# Tuning a nanobody against a bacterial FAD-binding protein

The target is a bacterial FAD-binding FR-type domain-containing protein, possibly a single domain of it.

Target sequence: MRIRLKERRHETADVTSFVFDLGGQQLEYRPGQILNYELDALSFPDERGNRRHFSISSSPTEEGIVMFTTRIRGSGFKETLRQAPIGYELTCETPEGEFILQQGETRLRHVFIAGGIGVTPYRSILRYSADMYEPLNVLMLYFNRSSADIIFRQELESMARQMPTFSLVNVLTEPEEGWKGEQGKLDYTILHKWIPSPDGLLFWVSGAPSMVGACRELLEQMGAKEQNIRTDRFMGY

Starting nanobody: QVQLVESGGGLVQAGGSLRLSCAASGSVRSFIFMGWYRQAPGKQRELVAAIVFGGFINYADSVKGRFTLSRDNAKNTVYLQMNSLKPEDTAVYYCNVYETGEYWGQGTQVTVSS

Numbering runs sequentially along each chain, without an antibody scheme. All three of the nanobody's binding loops meet the target. In CDR1, Ile32 and Phe33 rest on target Trp194, while Arg29 hydrogen-bonds to the target's backbone. In CDR2, Phe53 covers target Val138 and Leu139. In CDR3, Tyr98 lies against target Val169, Gly181 and Trp194.

All structures and outcomes here are computed, and none has been confirmed by experiment. Each step mutates the best design so far, called the reference.

## Step 1

Problem: What does glycine 54 to proline do in CDR2?

Solution: It is expected to hurt. Both residues only graze target Arg109, and binder Val52 gains contact with target Trp194, so the contacts don't explain the loss. Proline may restrict the loop's shape.

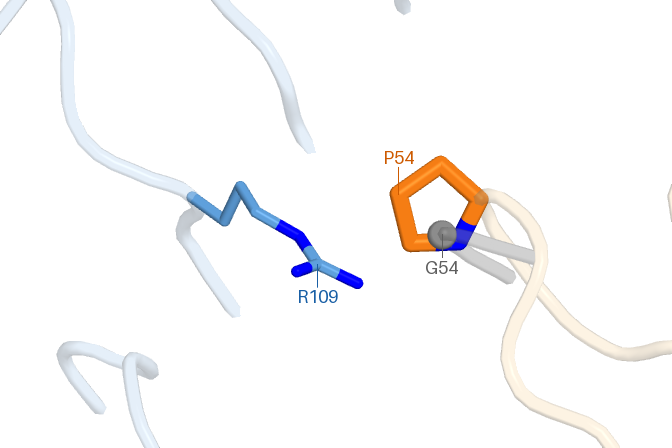
Glycine 54 (gray) to proline (orange), with target Arg109 (blue). Only one of the repeated predictions is pictured each time, with dashes for its possible hydrogen bonds; a bond that most other predictions lack is treated as absent in the text.

## Step 2

Problem: What about serine 30 to arginine in CDR1, with threonine 100 to leucine in CDR3?

Solution: The pair is expected to help greatly, and both join the reference. Neither old residue makes a steady contact. Arg30 hydrogen-bonds to target Ser167 and the Pro164 backbone, while Leu100 settles against target Glu157, Arg161 and Leu168. The longer side chains seem to supply the missing reach.

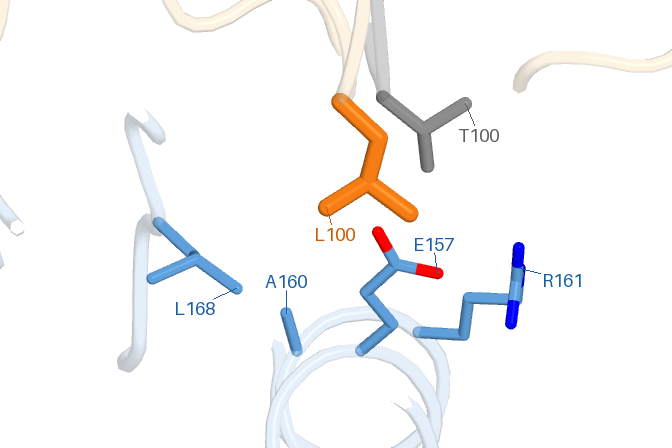
Threonine 100 to leucine, with target Glu157, Arg161 and Leu168.

## Step 3

Problem: How does tyrosine 98 to glycine fare in CDR3?

Solution: It is expected to hurt badly. The variant cannot be placed reliably, plausibly because it lacks the ring that spans target Val169, Gly181 and Trp194.

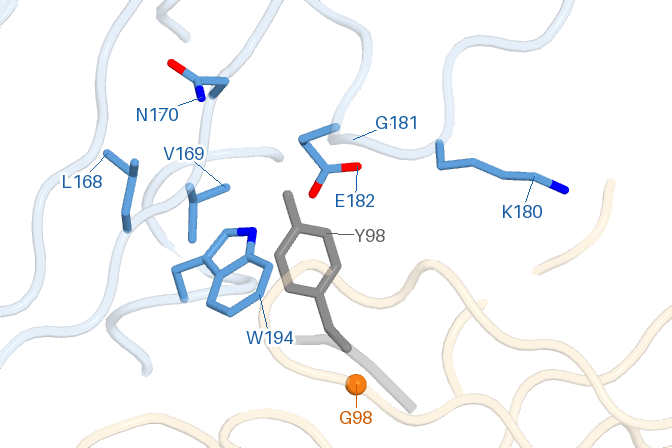
Tyrosine 98 to glycine, overlaid on the earlier pose, with target Val169, Gly181 and Trp194.

## Step 4

Problem: What follows from glycine 101 to glutamate in CDR3?

Solution: This mutation is expected to help and is kept. Glycine only brushes target Lys180 and Gly181, whereas glutamate lies against Lys180. Opposite charges may contribute, though no salt bridge appears. Binder Tyr98 also picks up target Glu182.

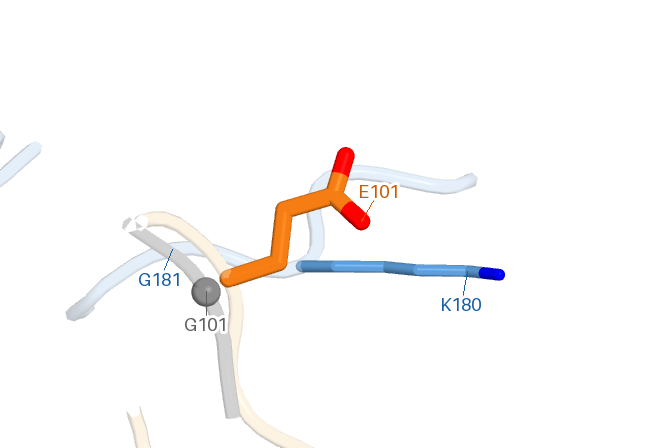
Glycine 101 to glutamate, with target Lys180 and Gly181.

## Step 5

Problem: What happens on reverting arginine 30 to serine and leucine 100 to threonine?

Solution: The reversal is expected to hurt considerably. Position 30 loses its hydrogen bonds, by now to the backbone of target Ala160 and Phe166, and Thr100 merely skims target Arg161. A regained bond from binder Arg29 to target Ala160 does not compensate.

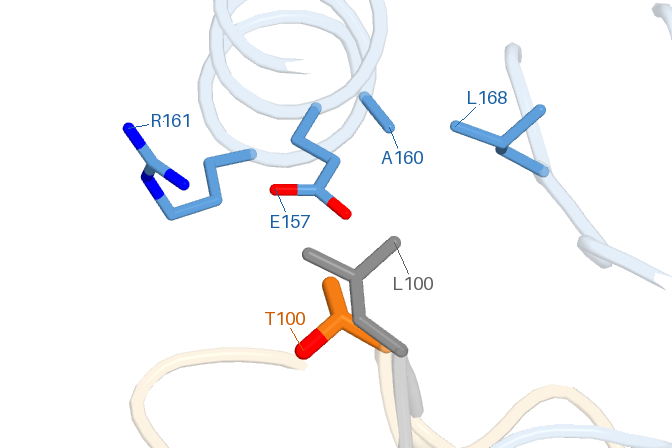
Leucine 100 to threonine, with target Glu157, Arg161 and Leu168.

## Step 6

Problem: How about isoleucine 32 to leucine in CDR1, plus glycine 54 to valine in CDR2?

Solution: Together they are expected to hurt a lot. Leu32 adds target Leu139 to its contacts, and Val54 meets target Arg109 more fully than glycine does. These gains neither explain the loss nor show which mutation causes it.

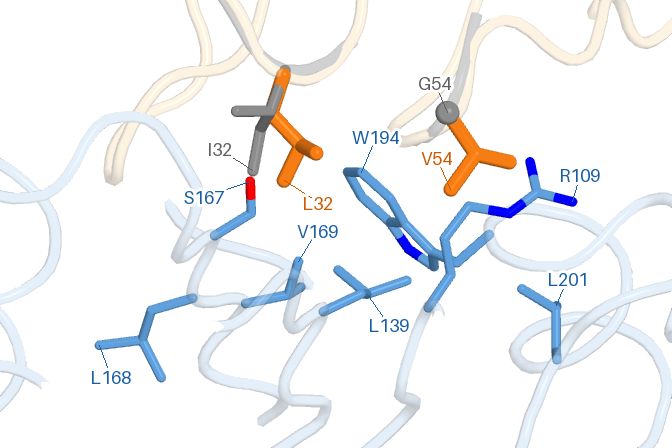
Isoleucine 32 to leucine and glycine 54 to valine, with target Arg109, Leu139 and Trp194.

## Step 7

Problem: What does arginine 30 to serine do alone?

Solution: It is expected to hurt. Serine gives up arginine's contact with target Pro164 and its bonds to the Ala160 and Phe166 backbone. The loss is smaller than in step 5, suggesting that binder Arg30 and Leu100 each contribute.

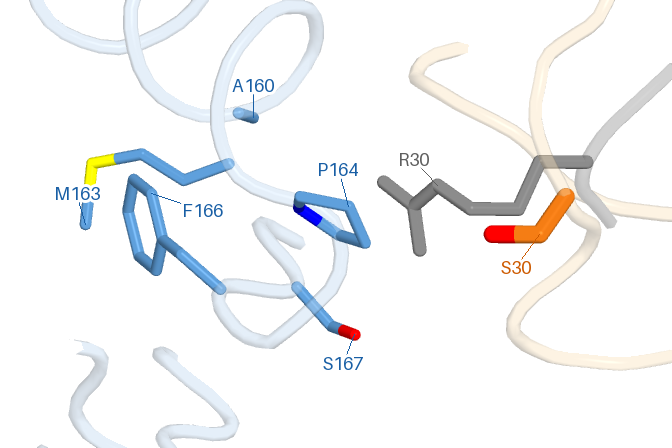
Arginine 30 to serine, with target Ala160, Pro164 and Phe166.

## Step 8

Problem: And isoleucine 32 to leucine by itself?

Solution: This is expected to hurt severely, enough to account for step 6. Leucine keeps target Ser167 and Trp194 and adds Leu139, so lost contacts are not the explanation. Isoleucine branches nearer the backbone, which may fit this spot or support the loop better.

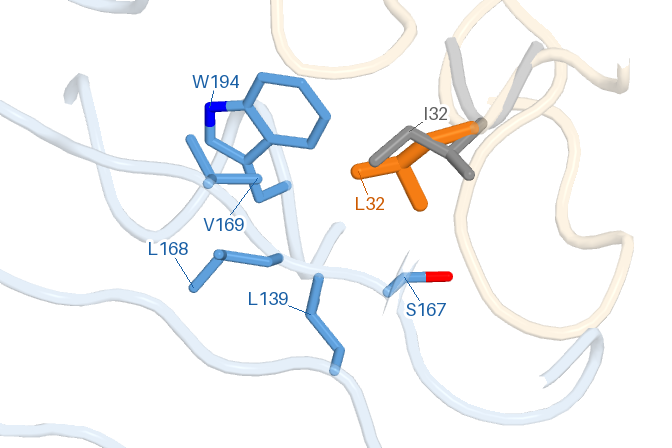
Isoleucine 32 to leucine, with target Leu139, Ser167 and Trp194.

## Step 9

Problem: What comes of tyrosine 98 to valine?

Solution: Valine is expected to hurt greatly. It retains target Trp194 but loses Val169, Gly181 and Glu182, probably because it is too short to span them.

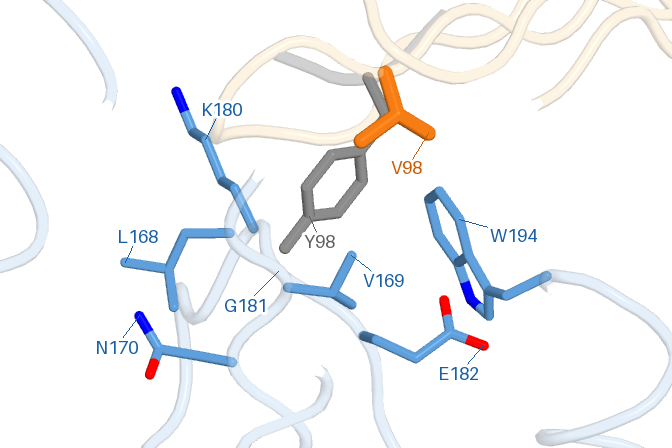
Tyrosine 98 to valine, with target Val169, Gly181, Glu182 and Trp194.

## Step 10

Problem: How does tyrosine 98 to leucine compare?

Solution: It too is expected to hurt badly. Leucine holds target Gly181, Glu182 and Trp194, losing only Val169. Hydrophobic bulk apparently cannot replace tyrosine's flat ring and hydroxyl.

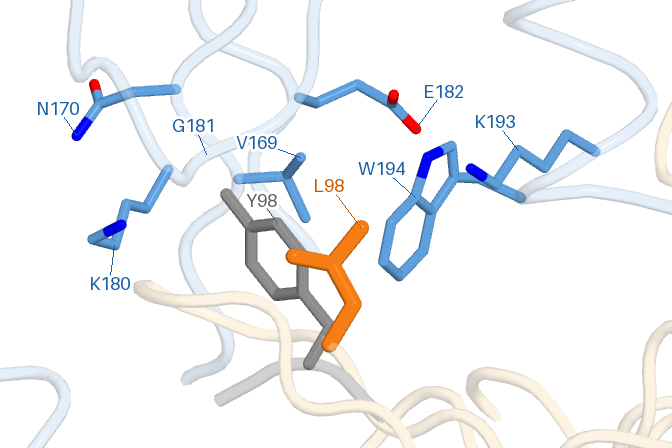
Tyrosine 98 to leucine, with target Val169, Gly181, Glu182 and Trp194.

## Step 11

Problem: What if phenylalanine 53 to serine, in CDR2, accompanies tyrosine 98 to valine?

Solution: The combination is expected to hurt. Val98 again keeps only target Trp194. Ser53 trades packing against target Arg109, Val138 and Leu139 for a hydrogen bond to Ser167, and binder Glu102 gains packing against target Lys180. The loss is milder than with valine alone, so serine may partly compensate.

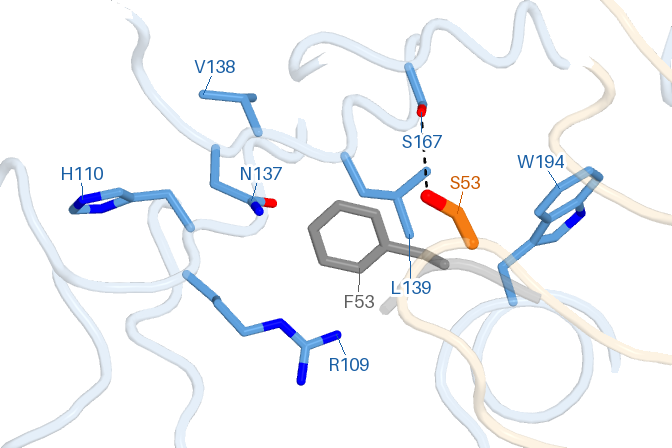
Phenylalanine 53 to serine, with target Arg109, Val138, Leu139 and Ser167.

## Step 12

Problem: What about phenylalanine 53 to isoleucine with tyrosine 98 to histidine?

Solution: These mutations are expected to hurt. Ile53 retains just target Leu139, and His98 just target Trp194. Binder Val52 gains target Trp194, while binder Arg30 stops packing against target Pro164. Both new residues cover less of the target, but their effects cannot be separated.

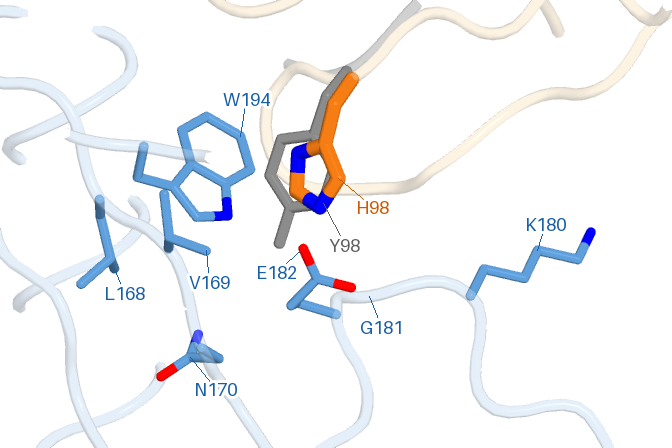
Tyrosine 98 to histidine, with target Val169, Gly181, Glu182 and Trp194.

## Step 13

Problem: Where does tyrosine 98 to asparagine lead?

Solution: It is expected to hurt. Of tyrosine's partners, only target Trp194 remains, although binder Glu99 gains target Ser167. The contacts don't clearly explain why asparagine costs less than leucine.

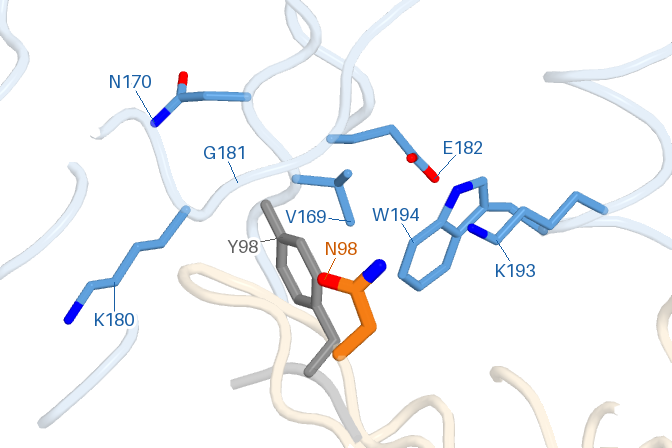
Tyrosine 98 to asparagine, with target Val169, Gly181, Glu182 and Trp194.

## Step 14

Problem: What is the effect of leucine 100 to glutamate?

Solution: Glutamate is expected to hurt. It forms a salt bridge with target Arg161 but loses Glu157 and Leu168. Nonpolar packing seems worth more here, and target Glu157 may repel the new charge.

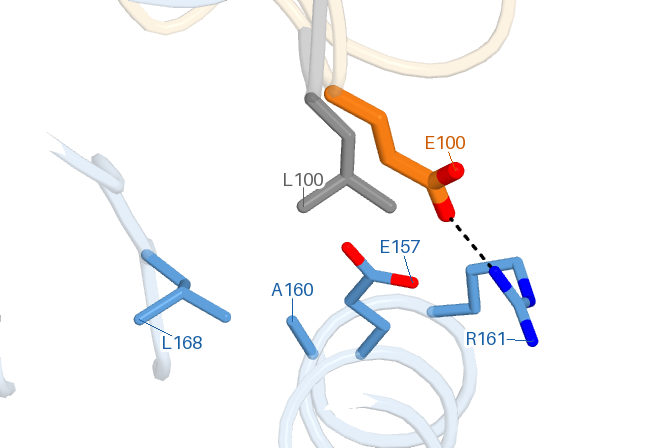
Leucine 100 to glutamate, with target Glu157, Arg161 and Leu168.

## Step 15

Problem: How does CDR2 take valine 52 to tyrosine with phenylalanine 53 to methionine?

Solution: The pair is expected to hurt severely. In the reference, Val52 touches target Pro196, and Phe53 covers target Arg109, Val138 and Leu139. The variant has no dependable predicted placement, leaving the cause unresolved.

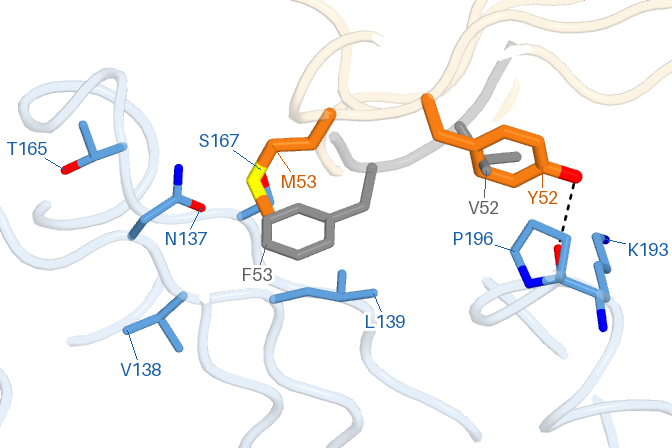
Valine 52 to tyrosine and phenylalanine 53 to methionine, with target Val138, Leu139 and Pro196.

## Step 16

Problem: What does phenylalanine 56 to methionine do in CDR2?

Solution: It is expected to help, and the variant becomes the reference. Phe56, initially against target Arg109, by now rests on Pro196, as does methionine. The unchanged contact doesn't explain the gain, though a flexible chain may fit the proline ring better.

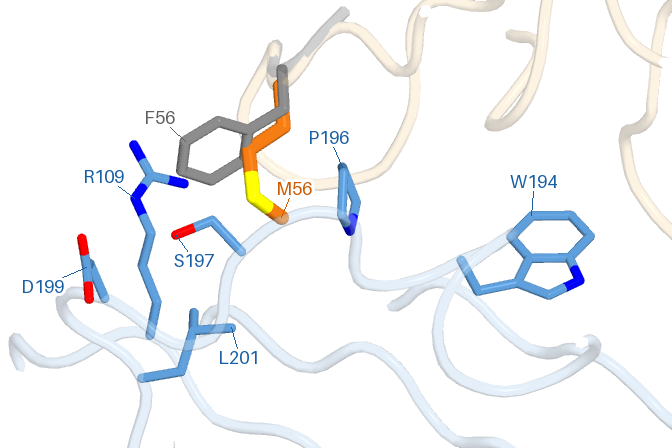
Phenylalanine 56 to methionine, with target Arg109, Pro196 and Leu201.

## Step 17

Problem: How does leucine 100 to serine fare?

Solution: This mutation is expected to hurt. Serine leaves target Glu157, Arg161 and Leu168 and only grazes Gly181. Like threonine, it is probably too small and polar for this patch.

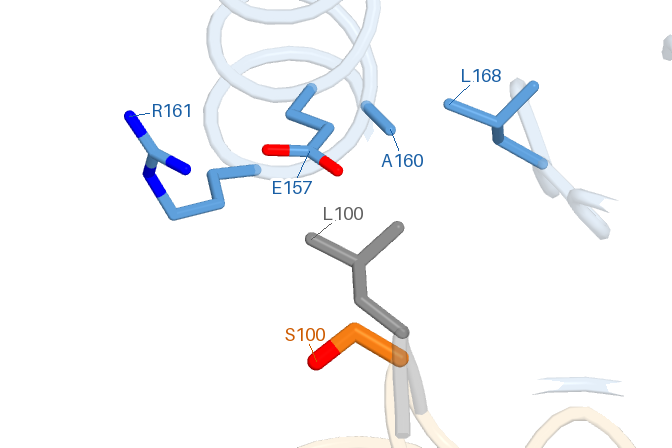
Leucine 100 to serine, with target Glu157, Arg161 and Leu168.

## What this target wants

The best design comes from step 16 and is predicted to bind far better than the start. It carries serine 30 to arginine, phenylalanine 56 to methionine, threonine 100 to leucine and glycine 101 to glutamate.

Final nanobody: QVQLVESGGGLVQAGGSLRLSCAASGSVRRFIFMGWYRQAPGKQRELVAAIVFGGMINYADSVKGRFTLSRDNAKNTVYLQMNSLKPEDTAVYYCNVYELEEYWGQGTQVTVSS

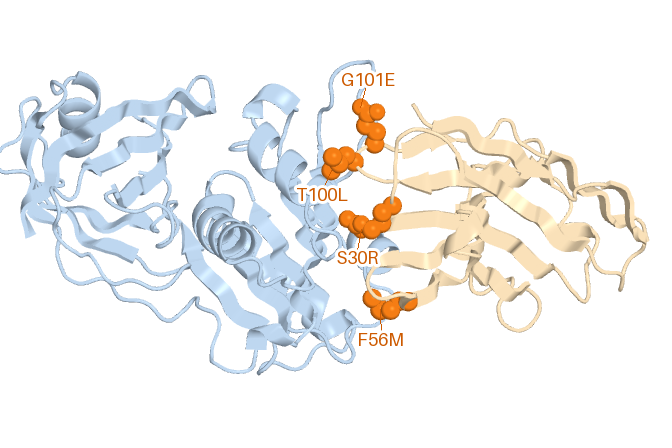
The final complex, with the target pale blue, the binder pale orange and the changed side chains as orange spheres.

The predictions favor a core of binder Ile32, Phe33 and Tyr98 around target Trp194. Shape appears crucial: isoleucine far outperforms leucine at 32, and nothing tried matches tyrosine at 98, which in the final design also hydrogen-bonds to the backbone of target Glu182. Phe33 is never varied.

Around that core, they favor a long hydrogen-bond donor, Arg30, for the target backbone near Pro164 and Phe166, and nonpolar Leu100 against target Leu168. Acidic Glu101 suits target Lys180, and flexible Met56 suits target Pro196. Hydrophobic Val52 and Phe53 remain in the binder, though neither is tested alone.

The predictions argue against shrinking binder positions 30 or 98, moving the branch at 32, putting proline at 54, or making 100 polar, even for a salt bridge.